The target was a bacterial plasmid maintenance system killer protein: MIRTIKHTGLKRLFERDETKGLPADKIKRIKAILFALETATSPEQLNLFPGARVHPLKGDLKGYWSASVSGNWRIIFRYDEGDVYDVDLVDYH

The starting binder was a nanobody (VHH) of 115 residues: QLQLVESGGGLVQAGGSMRLSCAASRNIAGFAVGWHRQAPGKQRELVAKIFKTSTKYADSVKGRFTISRDNTKNTVYLQMNSLKVEDTAVYYCAALDLPTIDIYWGQGTQVTVSS

In silico complex, binder last:
Amino acid sequence: MIRTIKHTGLKRLFERDETKGLPADKIKRIKAILFALETATSPEQLNLFPGARVHPLKGDLKGYWSASVSGNWRIIFRYDEGDVYDVDLVDYH
Amino acid sequence: QLQLVESGGGLVQAGGSMRLSCAASRNIAGFAVGWHRQAPGKQRELVAKIFKTSTKYADSVKGRFTISRDNTKNTVYLQMNSLKVEDTAVYYCAALDLPTIDIYWGQGTQVTVSS
């Protein structure tokens, strides 16, 4: 289950279904990723999403995972025993 | 298309038990399924989830609620025991088909717990 969300726009979407601060053309995919983070039992199961490219991160973000929203945008999160923490939306350039 | 229909809600006394059913119009064995609830004036929250053999519960319902499924009937259940007034809400079943990213919601069933 999602326990904490860092990104203010994601938090608004998750808690109040408000889309301010998010790419309008990616809302369906962002909602599906958030729903899957709530309901999936491991990060690898999100790889059933087309183009999600779910993988663990290294270095300063060790313990985090990445799921693709678009070519430039990723949802990153920390995963522990079915719970998800520190959900963030980041721009990869 | 997939249709989800919740049933089994109603009025129950605090301390009582109730079982909700979520009947699917086709096989959902491969779907990520959750029971959600929304009390008046509050945001919708996930209370239990099941995917394959794995289950997880919100802290507020741990030890009182049990999610299960019967794939021969395309049905997911929520057994609710030791009910509290705070459990009063509309309960929704939701299912995610991971390959298609489609999310399906039922229309909800009212659960009212009286003291």

The site centred on a helical stretch of the target from K28 to T39, together with nearby Q45, L48 and F49. The binder's CDR3 loop covered the target's nonpolar A32, F35, A36, L48 and F49 and reached its basic K28 and R29. CDR2 and neighbouring framework residues met the target around E38 to T41 and at its N-terminal M1 and R3. Numbering here runs sequentially along each chain and follows no antibody scheme.

All structures and effects on binding came from a structure prediction model, so they are presumably reasonable guesses, but none was measured. Each mutant was made from, and compared with, the best design up to that point, called the baseline.

The first swap was L96I in CDR3, where the leucine rested against the target's F35, A36 and F49. The mutant was predicted to bind less avidly than the baseline. The model could not place it confidently, leaving its contacts unknown. Isoleucine is as large as leucine but branches closer to the backbone, so shape was probably the difficulty.

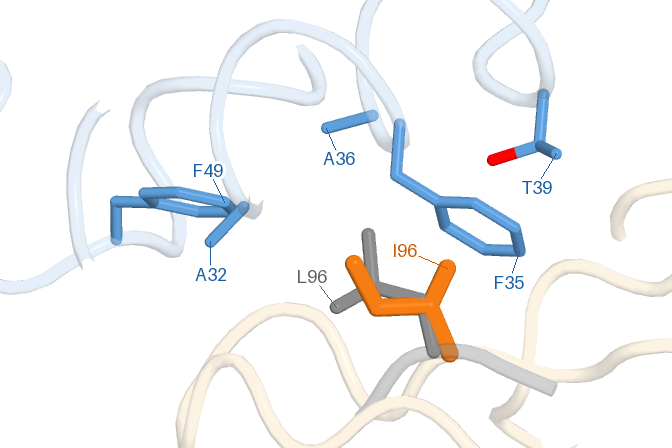
L96I is shown beside target A32, F35, A36, T39 and F49, with the old side chain gray, the new one orange and target residues blue. Here and below, any dashes link polar atoms that lie close in one sampled model; the discussion ignores those that don't recur across predictions.

A58F changed a CDR2 alanine that touched the target's M1. From what the model said, the swap likely diminished binding. No reliable pose emerged, though one plausible reading is that a phenyl ring needed more room than the target's N-terminus allowed.

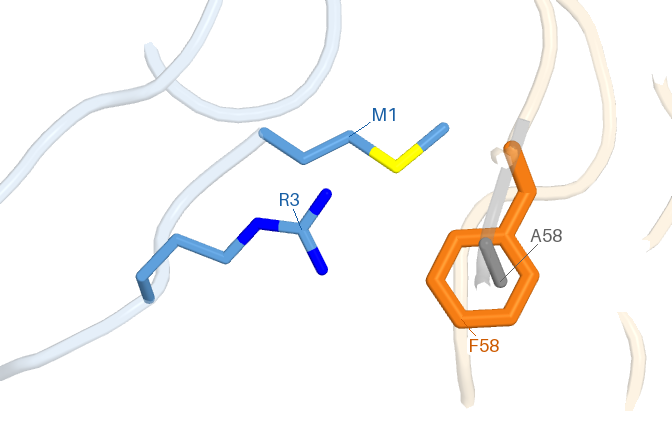
A58F is shown with target M1 and R3.

L96V returned to the leucine lying against the target's F35, A36 and F49. In terms of predicted binding, it was a large step backward from the baseline, and the arrangement of the complex was uncertain. Valine shares isoleucine's early branch and is also shorter, which suggests that this position needed both leucine's shape and its reach.

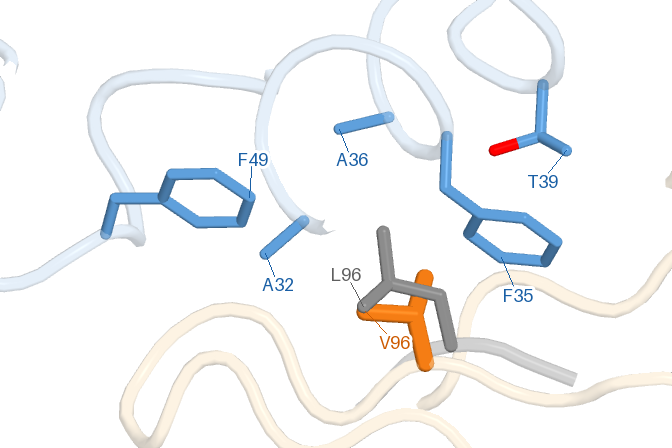
L96V is shown among target A32, F35, A36, T39 and F49.

L98Y replaced another CDR3 leucine, which contacted the target's L48 and F49. With tyrosine installed, the nanobody was expected to be an inferior binder. There was no trustworthy pose to inspect. The hydroxyl may have been hard to accommodate on this nonpolar surface, since burying a polar group without a partner is costly.

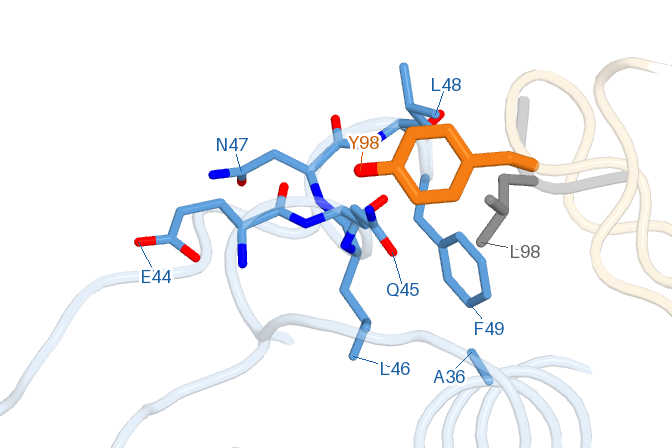
L98Y is laid onto the baseline's pose, near target A36 and the stretch from E44 to F49.

K56Y altered a CDR2 lysine that touched the target's M1, formed a salt bridge with its D83 and sat near the like charge of its R3. Were this swap adopted, the model indicated, the target would be held much more weakly. The mutant's placement was unresolved. Losing the salt bridge or adding a rigid ring may have outweighed any relief from charge repulsion.

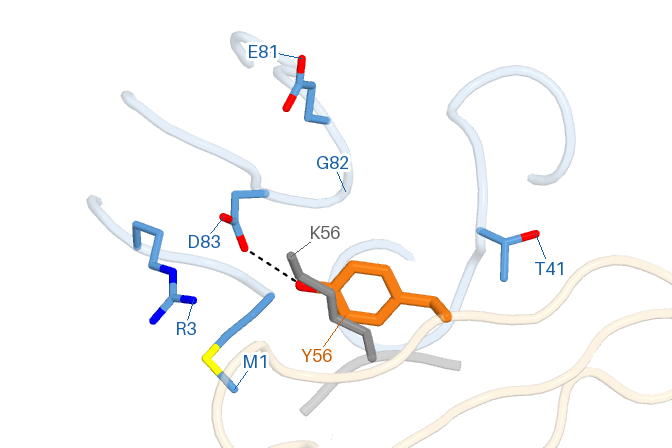
K56Y is shown with target M1, R3, T41, E81, G82 and D83.

I101Q exchanged a CDR3 isoleucine that lay against the target's K28, R29 and F49. The mutant was predicted to bind more avidly than the baseline. Glutamine formed a hydrogen bond to target R29 while packing against R29, A32 and F49, and the backbone of binder T100 gained a hydrogen bond to target K28. An amide on a flexible stem probably suited this border between charged and nonpolar surface. The I101Q mutant became the baseline.

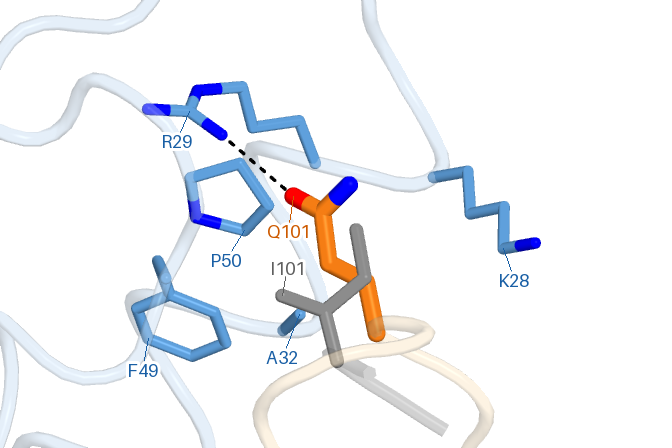
I101Q is shown with target K28, R29, A32, F49 and P50.

T100S trimmed the CDR3 threonine whose backbone bonded to the target's K28. According to the model, this likely had no appreciable effect on binding. Serine kept the same hydrogen bond, as one might expect of a contact made by the main chain. The baseline retained threonine.

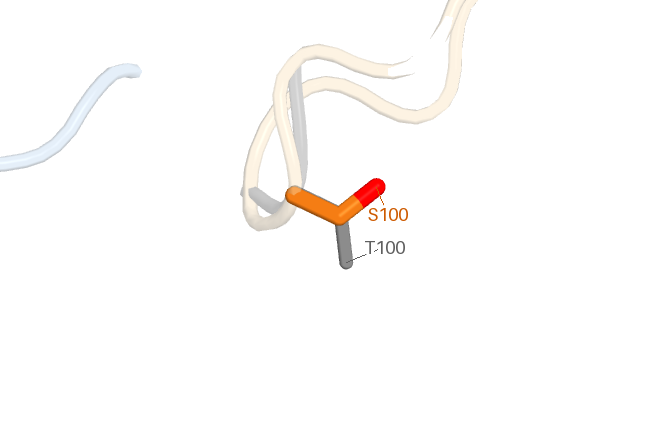
T100S is shown with no target residue close enough to be drawn.

P99E replaced a CDR3 proline that only grazed the target's L48 and P50. For computed binding, it was neither a clear gain nor a clear loss. The glutamate found no consistent partner, so this side chain probably mattered little to the interface. Proline stayed.

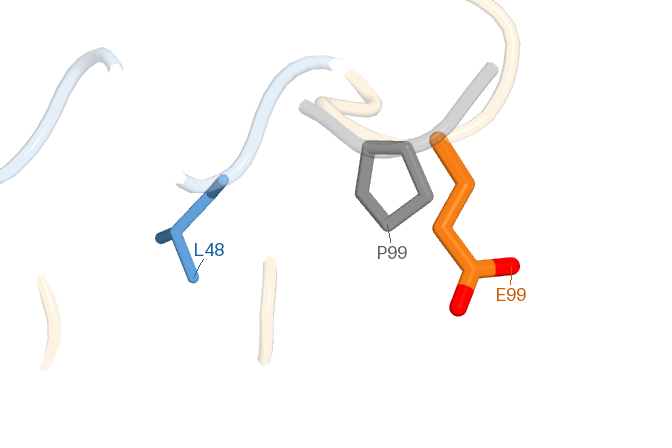
P99E is shown near target L48.

F51L removed a CDR2 ring that leaned on the target's Q45 and L48. With leucine in place, the nanobody was expected to be a roughly equivalent binder. The smaller side chain merely brushed target T39 and L48, while binder K56 picked up a contact with target T41. Either the ring contributed little or the new contact compensated. The swap was not carried forward.

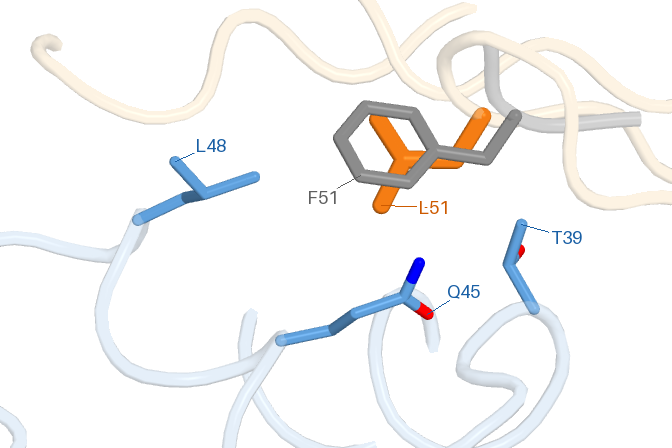
F51L is shown with target T39, Q45 and L48.

Q101V changed the glutamine that hydrogen-bonded to the target's R29 and also touched its A32 and F49. If valine were adopted, the prediction ran, the target would be held far more weakly. The model gave no dependable pose. Like the original isoleucine, valine cannot make a side-chain hydrogen bond, and being shorter it presumably gave up packing as well.

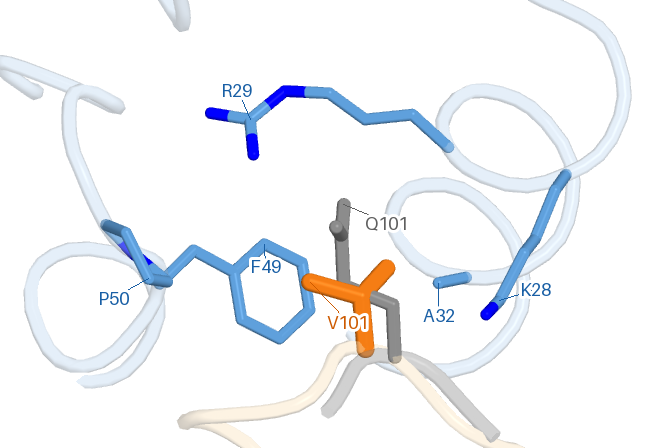
Q101V is shown with target K28, R29, A32, F49 and P50.

I103V shortened a CDR3 isoleucine that, in this baseline, contacted the target's K31 and F35. The mutant was computed to bind less avidly. Valine still met target F35 but no longer packed against K31. The two side chains differ by a single carbon, so the extra reach of isoleucine appeared to matter.

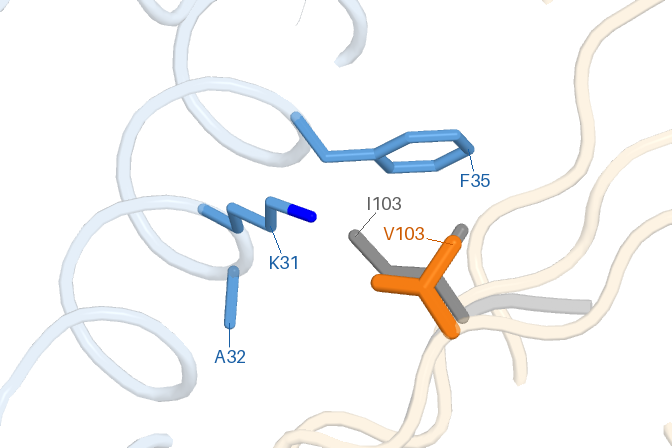
I103V is shown with target K31, A32 and F35.

D102E lengthened the CDR3 aspartate that formed a salt bridge with the target's K28. From the model's account, it likely left binding about the same. Glutamate preserved the bridge and added packing against that lysine. Elsewhere, binder K49 moved a hydrogen bond from the backbone of target E38 to that of F35. Either acid seemed able to reach the flexible K28, and aspartate was kept.

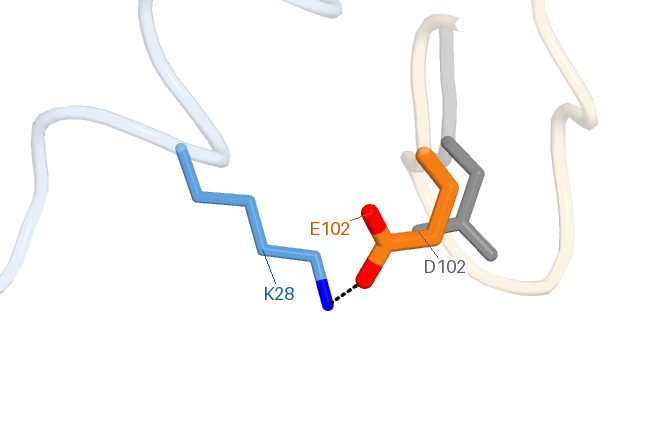
D102E is shown beside target K28.

L98F revisited the leucine that sat on the target's L48 and F49. In terms of predicted binding, it was a large improvement over the baseline. Phenylalanine kept both contacts and reached target A36 too. Binder K49 traded its hydrogen bond to the backbone of target E38 for one to F35, against which it also packed. Binder K56 gained contact with target M1, and binder S54 eased away from target T41.

The ring probably filled the nonpolar patch more completely than leucine had, and the contrast with tyrosine pointed to the hydroxyl as that residue's liability. The shift at binder K49 was a less likely cause, because it had also accompanied the neutral D102E. L98F joined I101Q in the baseline.

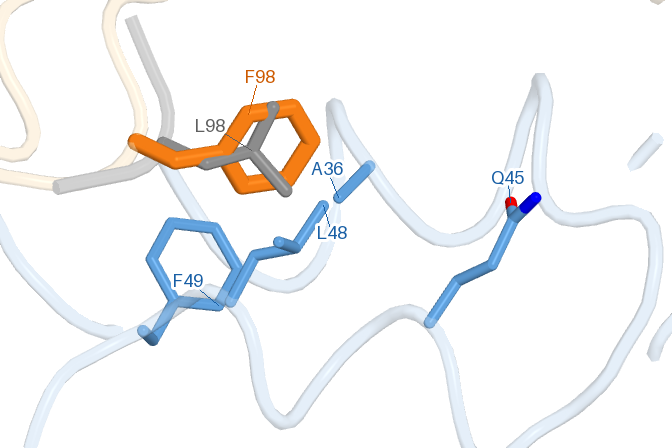
L98F is shown with target A36, Q45, L48 and F49.

I103D put an acid in place of the isoleucine resting on the target's K31 and F35. With aspartate installed, the nanobody was predicted to be a far inferior binder, and it could not be positioned with confidence. A nearby lysine might seem to invite a negative charge, but this result and the valine result together suggested a need for nonpolar bulk against the target's helix.

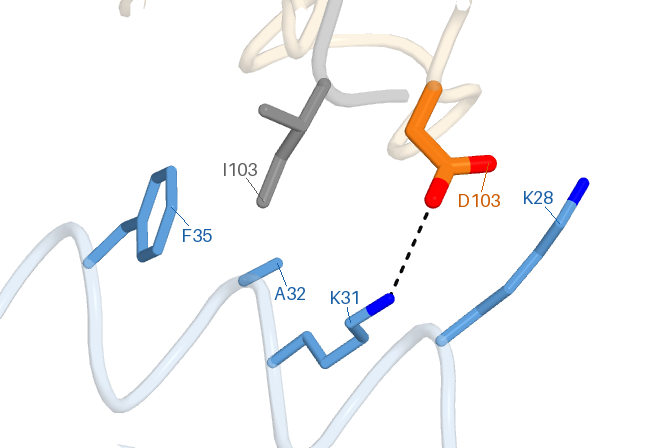
I103D is shown with target K28, K31, A32 and F35.

S54N enlarged a CDR2 serine that now made only glancing contact with the target's T39 and T41. Were it adopted, the target was expected to be held about equally tightly. Asparagine did settle against target T41, but that peripheral contact apparently added little, and serine remained.

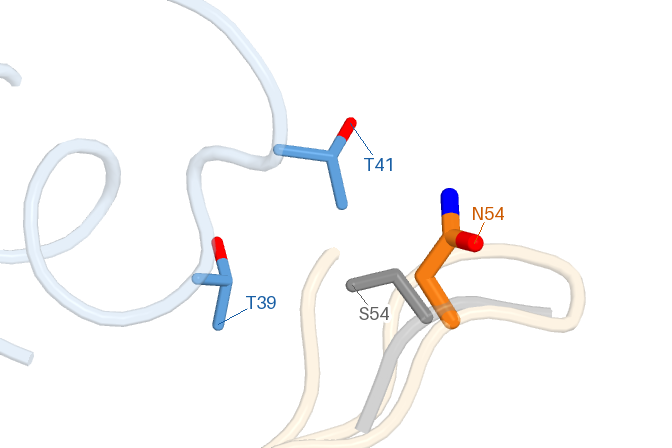
S54N is shown with target T39 and T41.

Y57N replaced a CDR2 tyrosine that just skimmed the target's M1. The mutant was predicted to bind much as the baseline did. Asparagine touched M1 just as lightly, so the ring was probably contributing little to the interface. Binder H36 and Q43 gained contacts with target F35 and E15, respectively, while binder A32 and K49 lost theirs with F35, and the K49 hydrogen bond returned to the backbone of target E38. These shifts had no evident net effect, and the swap was not kept.

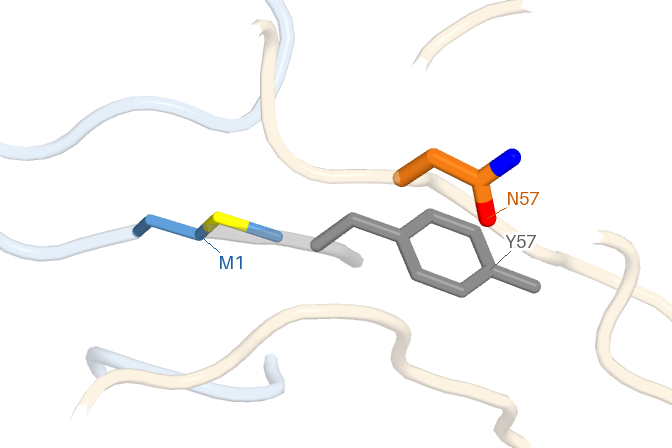
Y57N is shown near target M1.

The best design overall carried I101Q and L98F, had a confidently modelled interface, and was predicted to bind far better than the start: QLQLVESGGGLVQAGGSMRLSCAASRNIAGFAVGWHRQAPGKQRELVAKIFKTSTKYADSVKGRFTISRDNTKNTVYLQMNSLKVEDTAVYYCAALDFPTQDIYWGQGTQVTVSS

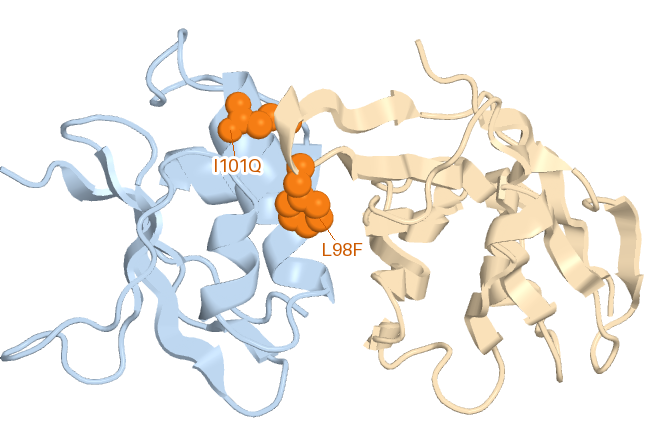
The whole final complex is shown with the target pale blue, the binder pale orange and the side chains from I101Q and L98F as orange spheres.

Taken together, the predictions favored a CDR3 that fitted closely over the target's nonpolar F35, A36, L48 and F49. On the binder, that meant leucine at 96, phenylalanine at 98 and isoleucine at 103. Where this patch met the target's K28 and R29, they favored polar partners: glutamine at binder position 101, a backbone hydrogen bond from 100, and an acid at 102, where aspartate and glutamate served alike.

Outside CDR3, the model preferred lysine to tyrosine at binder position 56 and alanine to phenylalanine at 58. Binder K49 bonded to the target's backbone and binder D59 paired with target R3, although neither was varied. Binder positions 51, 54, 57, 99 and 100 each tolerated the one swap tried, without a predicted gain.

The choices to avoid in the binder, by these predictions, were side chains branched next to the backbone at 96 or 101, a ring hydroxyl at 98, a shorter or acidic residue at 103, and aromatic bulk at 56 or 58 beside the target's N-terminus.